# Designing an antibody Fv against a Comamonadaceae transcriptional regulator

Target, a transcriptional regulator from Comamonadaceae (possibly one domain of it): MEQALNPGLERAIGVAGGITAFARALKLSSHSVVQQWRINRVPAEHCPSIEGMTGVRCEELRPDVNWAVLRGAPVQEGGVAPGCGTSKEVTHG

Starting Fv, with VH and VL each numbered sequentially: VH: QVQLVQSGAEVRKPGASVKVSCKASGDTFSKLFISWVRQAPGQGLEWMGGITPIFDTANYAQAFQGRVTITANESTSTAYMELSSLRSEDTAIYYCARSRPANLKDVYWGAGTLVTVSS VL: DIQMTQSPSTLSASIGDRVTITCRASEGIGDYVAWYQQKPGKAPKLLIYKASNLKSGAPSRFSGSGSGTDFTLTISSLQPDDFATYYCQQYYRFPLTFGGGTKLEIK

Computed backbone of the complex, before any changes:
């Protein structure tokens, strides 16, 4: 195997049982989208969903993002971001 | 709140099959990883396999490949583990546990199901 | 498959002792190690997840450390309630695997 650009993403794909199952669970148009994430970065907007389904943390998926700041913000209004911005200890509802 | 309810104890003869159920209530079942772990009398914990319904895939330990089938029914929030071609050494307590596949922070274990295989 | 080698298999200790139990992974697994406590007739109970995170409600005398291949569970001052069997588990990738267990007995 070649050296992975994003070990967190590869781990998330592995727990899903493969790239097709992973893309389908995220309701992406095709697994080609995920192949692009392997070359580029995982979009931060998808990280909470990936964490929610796989348990792979947003910090592993996007270590360049300040997830601690995002977790400190109230997310009750109009768009709860499951996973990354919330946990049972810090959720507002 | 999460509860895991396992089916009752089973007695089987060698060569038969057994199917143990694990009903998970209180969470979105499709995203739960339901894992099966057995423990023979006086022995350690042995992971058998698991399933996350949203991925529609089951993973198995090599020792059980070909003998174990793990499935889930989302409408009843129930996972199943079926072990075939039973031997006396399959006598054990069979636990289910729920978590997310890559995150055990909130893991919760069932009480276990005793399966006895005797002639 | 990732093998988890746990040692010792049995440990005798006295109340108040500092106890250390180790697990070694056959390959690098980051910090994806959990530690469980199990008492006779009961399901395992999570103590530590992600190598060093104490499960909410677990006694603070329990701690975990390690990264890569070598991991430890430490009980800083052994209490009567701590006599049990302890298991490590890797959850880095499938198949998940447990260590062989450490039975902690009163001396």
């Amino acid at each position: 195997m070649e050296q992975a650009l994003n070990p967190g993403l590869e781990r998330a794909i592995g727990v899903a049982g493969g790239i097709t199952a992973f893309a389908r669970a995220l309701k992406l148009s095709s697994h080609s989208v995920v192949q692009q994430w392997r070359i580029n970065r995982v979009p931060a907007e998808h990280c909470p969903s990936i964490e929610g389904m796989t348990g792979v943390r947003c910090e592993e998926l996007r270590p360049d993002v300040n997830w601690a700041v995002l977790r400190g913000a109230p997310v009750q209004e109009g768009g709860v971001a499951p996973g990354c911005g919330t946990s049972k200890e810090v959720t507002h509802g | 709140q999460v509860q895991l309810v396992q089916s009752g104890a089973e007695v089987r003869k060698p060569g038969a099959s057994v199917k143990v159920s694990c009903k998970a209530s209180g969470d979105t079942f499709s995203k739960l990883f339901i894992s099966w772990v057995r423990q023979a009398p006086g022995q350690g914990l042995e992971w058998m396999g698991g399933i996350t319904p949203i991925f529609d895939t089951a993973n198995y330990a090599q020792a059980f490949q070909g003998r174990v089938t793990i499935t889930a029914n989302e409408s009843t929030s129930t996972a199943y583990m079926e072990l075939s071609s039973l031997r006396s050494e399959d006598t054990a307590i069979y636990y289910c546990a729920r978590s997310r596949p890559a995150n055990l922070k909130d893991v919760y274990w069932g009480a276990g199901t005793l399966v006895t295989v005797s002639s | 498959d990732i093998q988890m080698t746990q040692s010792p298999s049995t440990l005798s200790a006295s109340i108040g002792d500092r106890v250390t139990i180790t697990c070694r992974a056959s390959e690098g697994i980051g910090d994806y190690v959990a530690w469980y406590q199990q008492k006779p007739g009961k399901a395992p109970k999570l103590l530590i997840y992600k190598a060093s995170n104490l499960k909410s409600g677990a006694p603070s005398r329990f701690s975990g450390s390690g990264s890569g291949t070598d991991f430890t569970l430490t009980i800083s001052s052994l209490q009567p309630d701590d006599f049990a069997t302890y298991y490590c588990q890797q959850y880095y990738r499938f198949p998940l695997t447990f260590g062989g267990g450490t039975k902690l007995e009163i001396k």

All structures and binding outcomes here are computed predictions, and none has been measured.

## Step 1

Problem: Were the binder to carry VH T57Q, how would it fare relative to the starting design?

Solution: Likely better, and it becomes the running best. The starting design cannot be placed reliably on the target, whereas the variant can. Its CDR-H2 glutamine only grazes target A16 and G17, which hardly explains the gain.

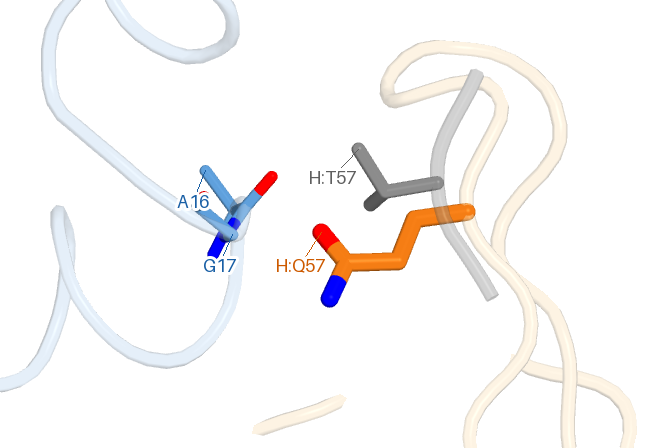
VH T57Q near target A16 and G17, with the old side chain gray, the new one orange and target residues blue. The close-ups each come from a single predicted structure, whose polar contacts are dashed; the text follows the consensus of the predictions, so the two can differ.

## Step 2

Problem: For binding, is VH R100S/L104K an upgrade or a downgrade?

Solution: A predicted upgrade, so both CDR-H3 mutations stay. VH R100 hydrogen-bonds to the target's G52 backbone and rests on G55, while serine just brushes target T54 and G55. Neither residue at VH 104 makes lasting contact.

VH Q57 now settles against target G17, and VH A102 against target G55 and V56. VH N103 stops packing against G55, and VH K105 leaves the like-charged target R57. A closer fit and less repulsion may help, but neither mutation can be credited alone.

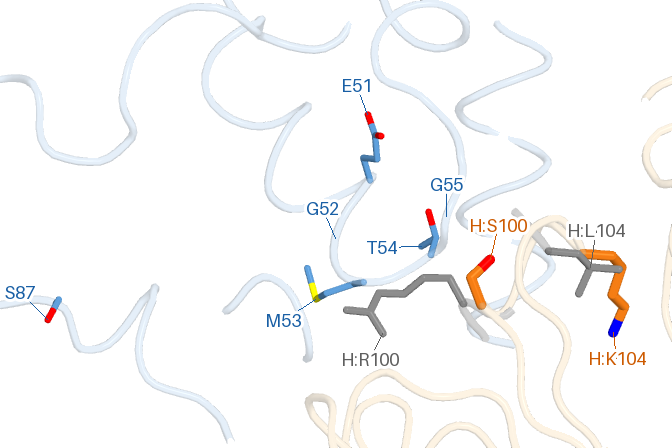
VH R100S/L104K with target G52, T54 and G55.

## Step 3

Problem: Does VH N103I/VL F94V reduce affinity for the target?

Solution: Yes, predicted affinity falls sharply, and the pair is dropped. In the running best, VH N103 hydrogen-bonds to the target's G55 backbone and VL F94 lies against target V15. Isoleucine's side chain cannot form that bond, and valine offers less hydrophobic surface. Either could matter, but the variant's placement is too uncertain to tell.

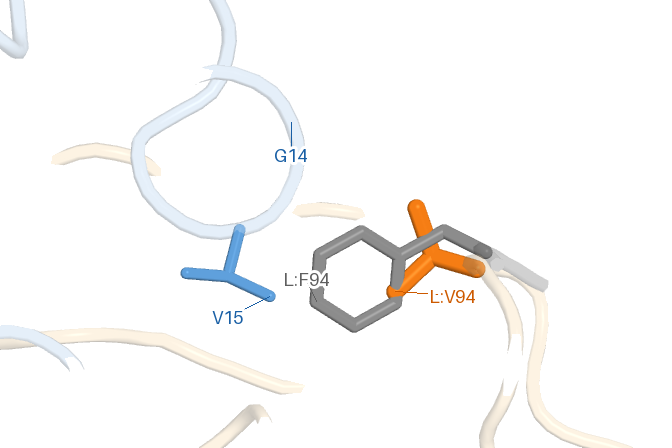
VL F94V with target G14 and V15.

## Step 4

Problem: Does VH Q57A/VL K55Q outperform the running best?

Solution: Yes, it is predicted to, and both mutations carry forward. Alanine at VH 57 sits against target G17 just as glutamine does, suggesting that a long polar side chain is unnecessary beside this glycine. VL 55 has no stable target contact before or after. The contacts do not reveal which mutation helps.

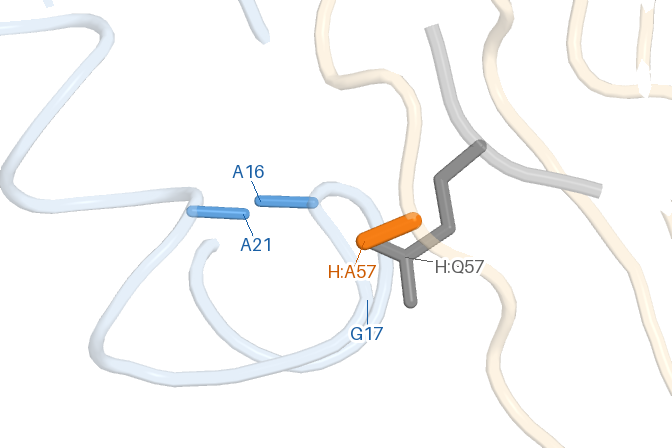
VH Q57A with target A16, G17 and A21.

## Step 5

Problem: What effect does VH A102S have on affinity?

Solution: Modelled affinity decreases greatly, so alanine stays. VH A102 nestles against target G55 and V56 and shares a backbone-to-backbone hydrogen bond with target T54. Serine still meets G55 and bonds to its backbone, but loses the other interactions. The hydroxyl apparently disturbs a spot suited to a methyl group.

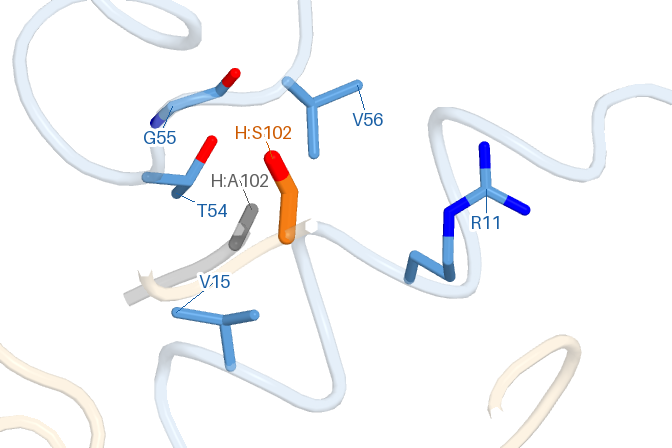
VH A102S with target T54, G55 and V56.

## Step 6

Problem: How would a binder carrying VH T52I/VL L96W fare?

Solution: Likely far worse than the running best, which stands. VH T52 hydrogen-bonds to the target's V15 backbone, while VL L96 has no regular target partner. No dependable complex emerges for the variant, so the missing hydroxyl and tryptophan's bulk are only possible causes.

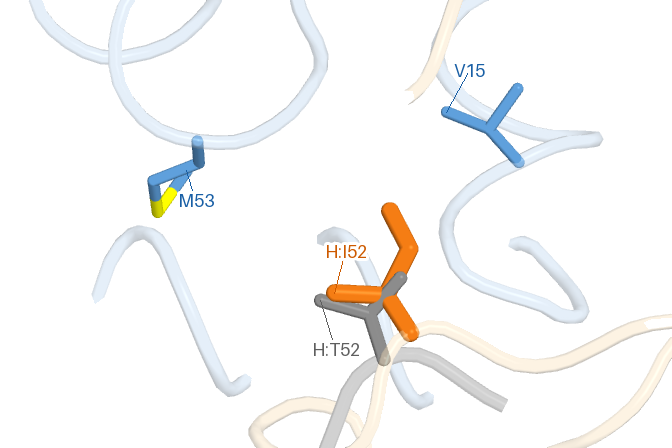
VH T52I with target V15 and M53.

## Step 7

Problem: Is VH A58T/VL Y92D an upgrade or a downgrade?

Solution: A large predicted downgrade, and it is discarded. VH A58 only skims target G17, but VL Y92 leans on target P7 and hydrogen-bonds through its backbone to target R11. Aspartate lacks a ring to cover the proline, a plausible cost, though the variant's binding mode is unresolved and either mutation could be responsible.

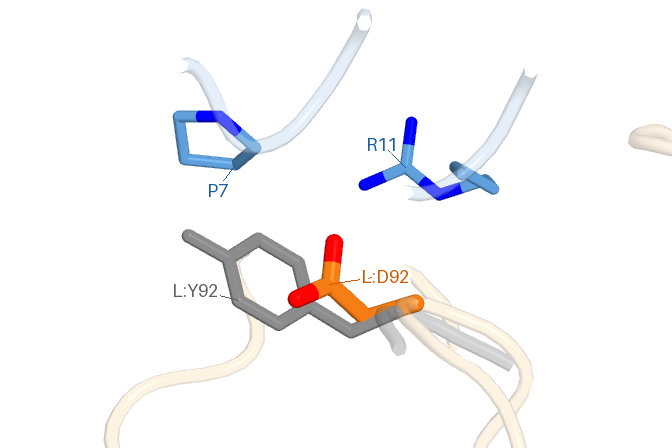
VL Y92D with target P7 and R11.

## Step 8

Problem: Does VH P101V/VL N53Y reduce affinity?

Solution: Yes, computed affinity drops steeply, and neither is kept. VH P101 fits against target V15 and T54, whereas VL N53 makes no consistent contact. The variant has no trustworthy placement. Valine is also nonpolar, so proline's shape or rigidity may be what is missing, although the tyrosine could contribute.

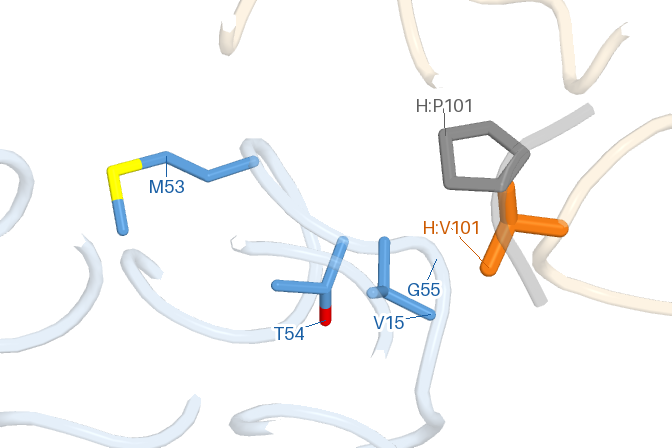
VH P101V with target V15 and T54.

## Step 9

Problem: Does VH P101G/VL N53S outperform the running best?

Solution: No, it is predicted to underperform badly and is set aside. Glycine only grazes target V15, T54 and G55, and VL 53 remains uninvolved. VH A102 loses its packing against target G55 and V56, and VL Y92 its bond to target R11.

New contacts evidently fail to compensate: VH F33 with target V15, the VH A102 backbone with target R11, and VL Y32 packing against target E60.

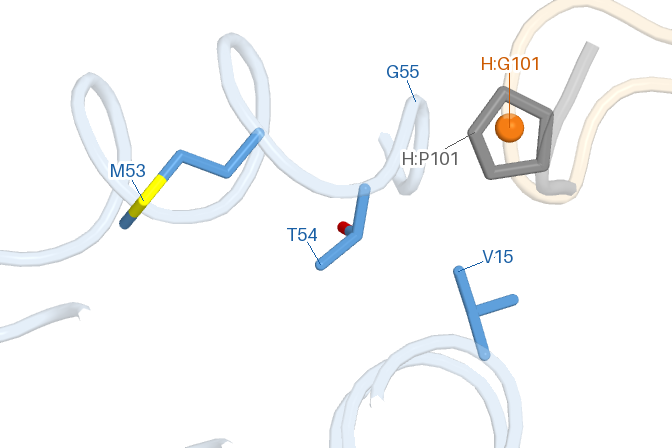
VH P101G with target V15, T54 and G55.

## Step 10

Problem: How does VH A102S/N103I affect affinity?

Solution: Predicted affinity decreases markedly, leaving the running best unchanged. VH A102 holds target T54, G55 and V56, while VH N103 has no persistent contact in the current running best. The variant cannot be positioned with confidence. Since serine alone is costly in step 5, it could account for this loss.

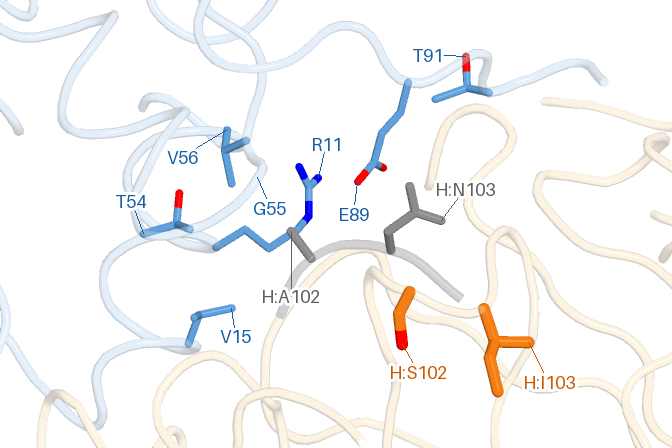
VH A102S/N103I with target T54, G55 and V56.

## Step 11

Problem: Were the binder to carry VH F33M/N103I, how would it fare?

Solution: Likely much worse, so both are rejected. Either residue at VH 33 only brushes target V15, and neither at VH 103 engages steadily. The damage seems indirect: target T54 loses its packing with VH P101 and its backbone bond with VH A102, and target R11 its bond with VL Y92.

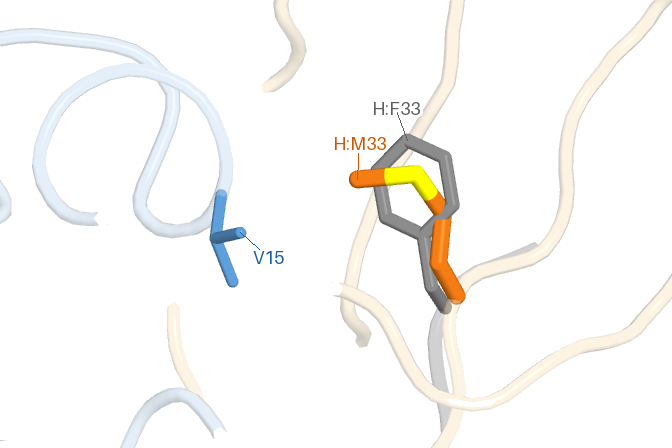
VH F33M with target V15.

## Step 12

Problem: Is VL G30S/F94V an upgrade or a downgrade?

Solution: A steep computed downgrade, and it is not adopted. VL 30 makes no lasting contact either way. VL F94 covers target G14 and V15, which the shorter valine scarcely reaches. The VH A102 backbone gains a bond to target R11, but VH T52 loses its bond to target V15 and VL Y92 its packing against target P7. The ring may help seat neighbouring loops, though F94V is not tested alone.

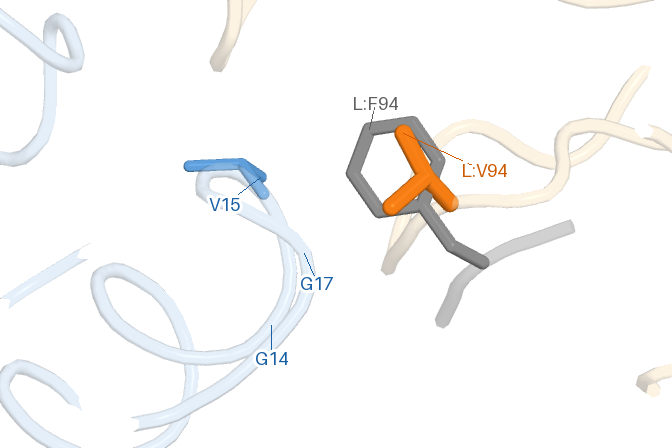
VL F94V with target G14, V15 and G17.

## Step 13

Problem: Does VH F55I/A58V reduce affinity?

Solution: Yes, a large decrease is predicted, and the pair is dropped. VH F55 spreads across target V15, A16, A25, M53 and T54, a largely hydrophobic patch, while VH A58 skims target G17. Isoleucine may cover that patch poorly, or valine may crowd the loop. Without a reliable model of the variant, both remain guesses.

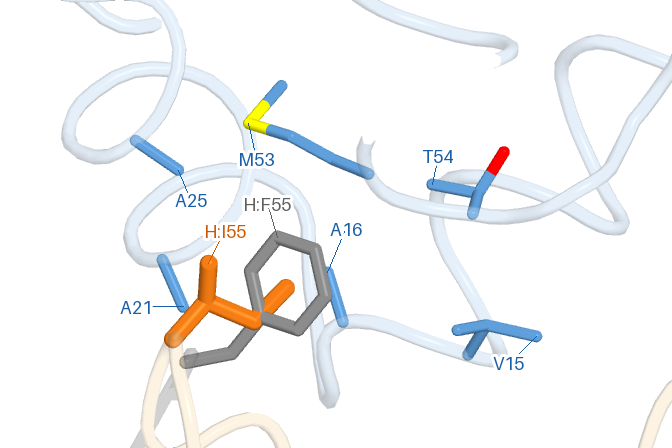
VH F55I with target V15, A16, A25, M53 and T54.

## Step 14

Problem: Does VH P101G alone outperform the running best?

Solution: No, it is expected to fall far short, so proline stays. The binder shifts, and packing against target V15 and T54 fades to a light touch. VH A102 again loses packing against target G55 and V56, while VL Y32 gains it against target E60. Glycine thus suffices for a loss like step 9's, probably by removing nonpolar surface and loosening CDR-H3.

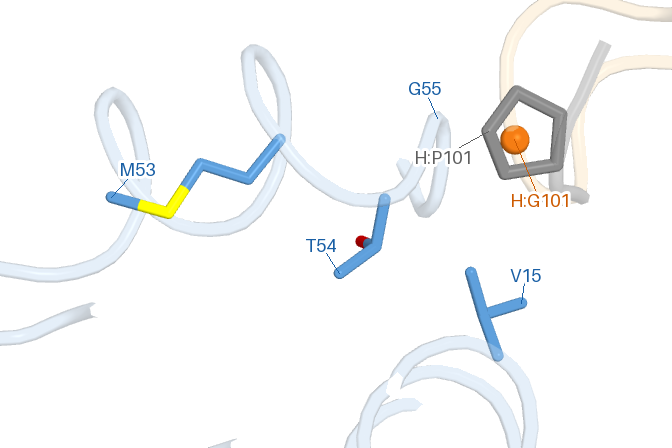
VH P101G with target V15, M53, T54 and G55.

## Step 15

Problem: What does VH F33M/VL F94R do to affinity?

Solution: Modelled affinity decreases heavily, and neither is retained. Arginine still meets target V15 and bonds to its backbone, but gives up phenylalanine's contact with target G14. VH 33 loses its faint touch on V15.

As the binder shifts, VH A102 and VL Y92 gain contacts with target R11. However, VH T52, A57 and N59 lose theirs with target V15, G17 and G14, respectively. Unseating CDR-H2 plausibly outweighs the gains.

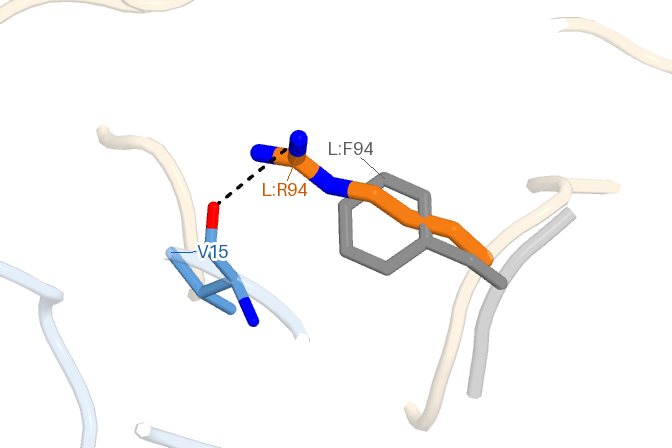
VL F94R with target V15.

## Step 16

Problem: How would the binder fare with VH V107A?

Solution: Likely far worse, so valine stays. VH V107 has no sustained target contact, and the variant yields no convincing complex. Contacts do not explain this, though valine may support the base of CDR-H3.

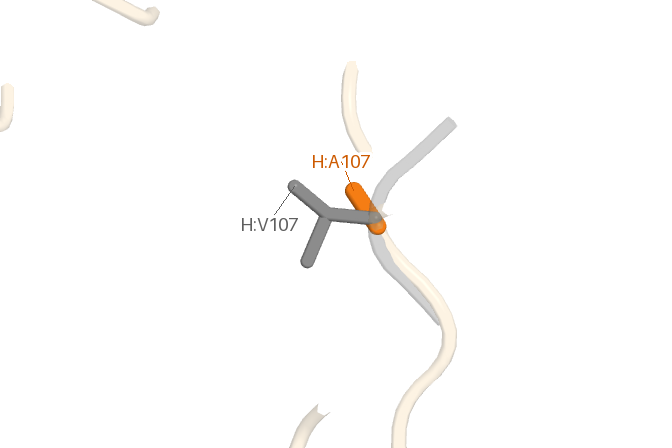
VH V107A, with no target residue near enough to draw.

## What does this target want from a binder?

The overall best carries VH T57A/R100S/L104K and VL K55Q. It is predicted to bind far better than the start, with moderate confidence in the modelled interface.

Final design: VH: QVQLVQSGAEVRKPGASVKVSCKASGDTFSKLFISWVRQAPGQGLEWMGGITPIFDAANYAQAFQGRVTITANESTSTAYMELSSLRSEDTAIYYCARSSPANKKDVYWGAGTLVTVSS VL: DIQMTQSPSTLSASIGDRVTITCRASEGIGDYVAWYQQKPGKAPKLLIYKASNLQSGAPSRFSGSGSGTDFTLTISSLQPDDFATYYCQQYYRFPLTFGGGTKLEIK

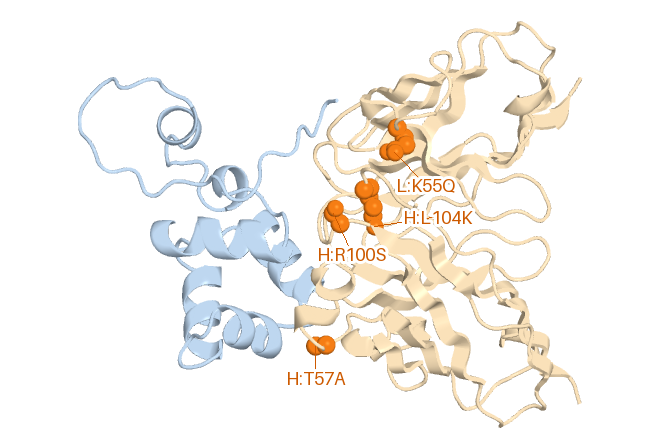
The final complex, with the target pale blue, the binder pale orange and side chains that differ from the start as orange spheres.

The predictions favor nonpolar rings around target V15: phenylalanine at VH 55 and VL 94, and proline at VH 101. Beside them, polar VH T52 and N59 hydrogen-bond to the backbone of target V15 and G14. Small side chains suit the target's loop glycines, with VH A57 against G17 and VH A102 against the T54–V56 stretch. Target R11 is held by the backbones of VL Y91 and Y92 and by packing from VL Y32. VL Y32 also bonds to target E60, and VL Y92 covers target P7.

The predictions disfavor glycine at VH 101, serine at VH 102 and alanine at VH 107. Replacing the interface aromatics or VH T52 also looks risky, although that evidence comes only from paired mutations. Overall, they favor preserving close packing over trading it for new hydrogen bonds.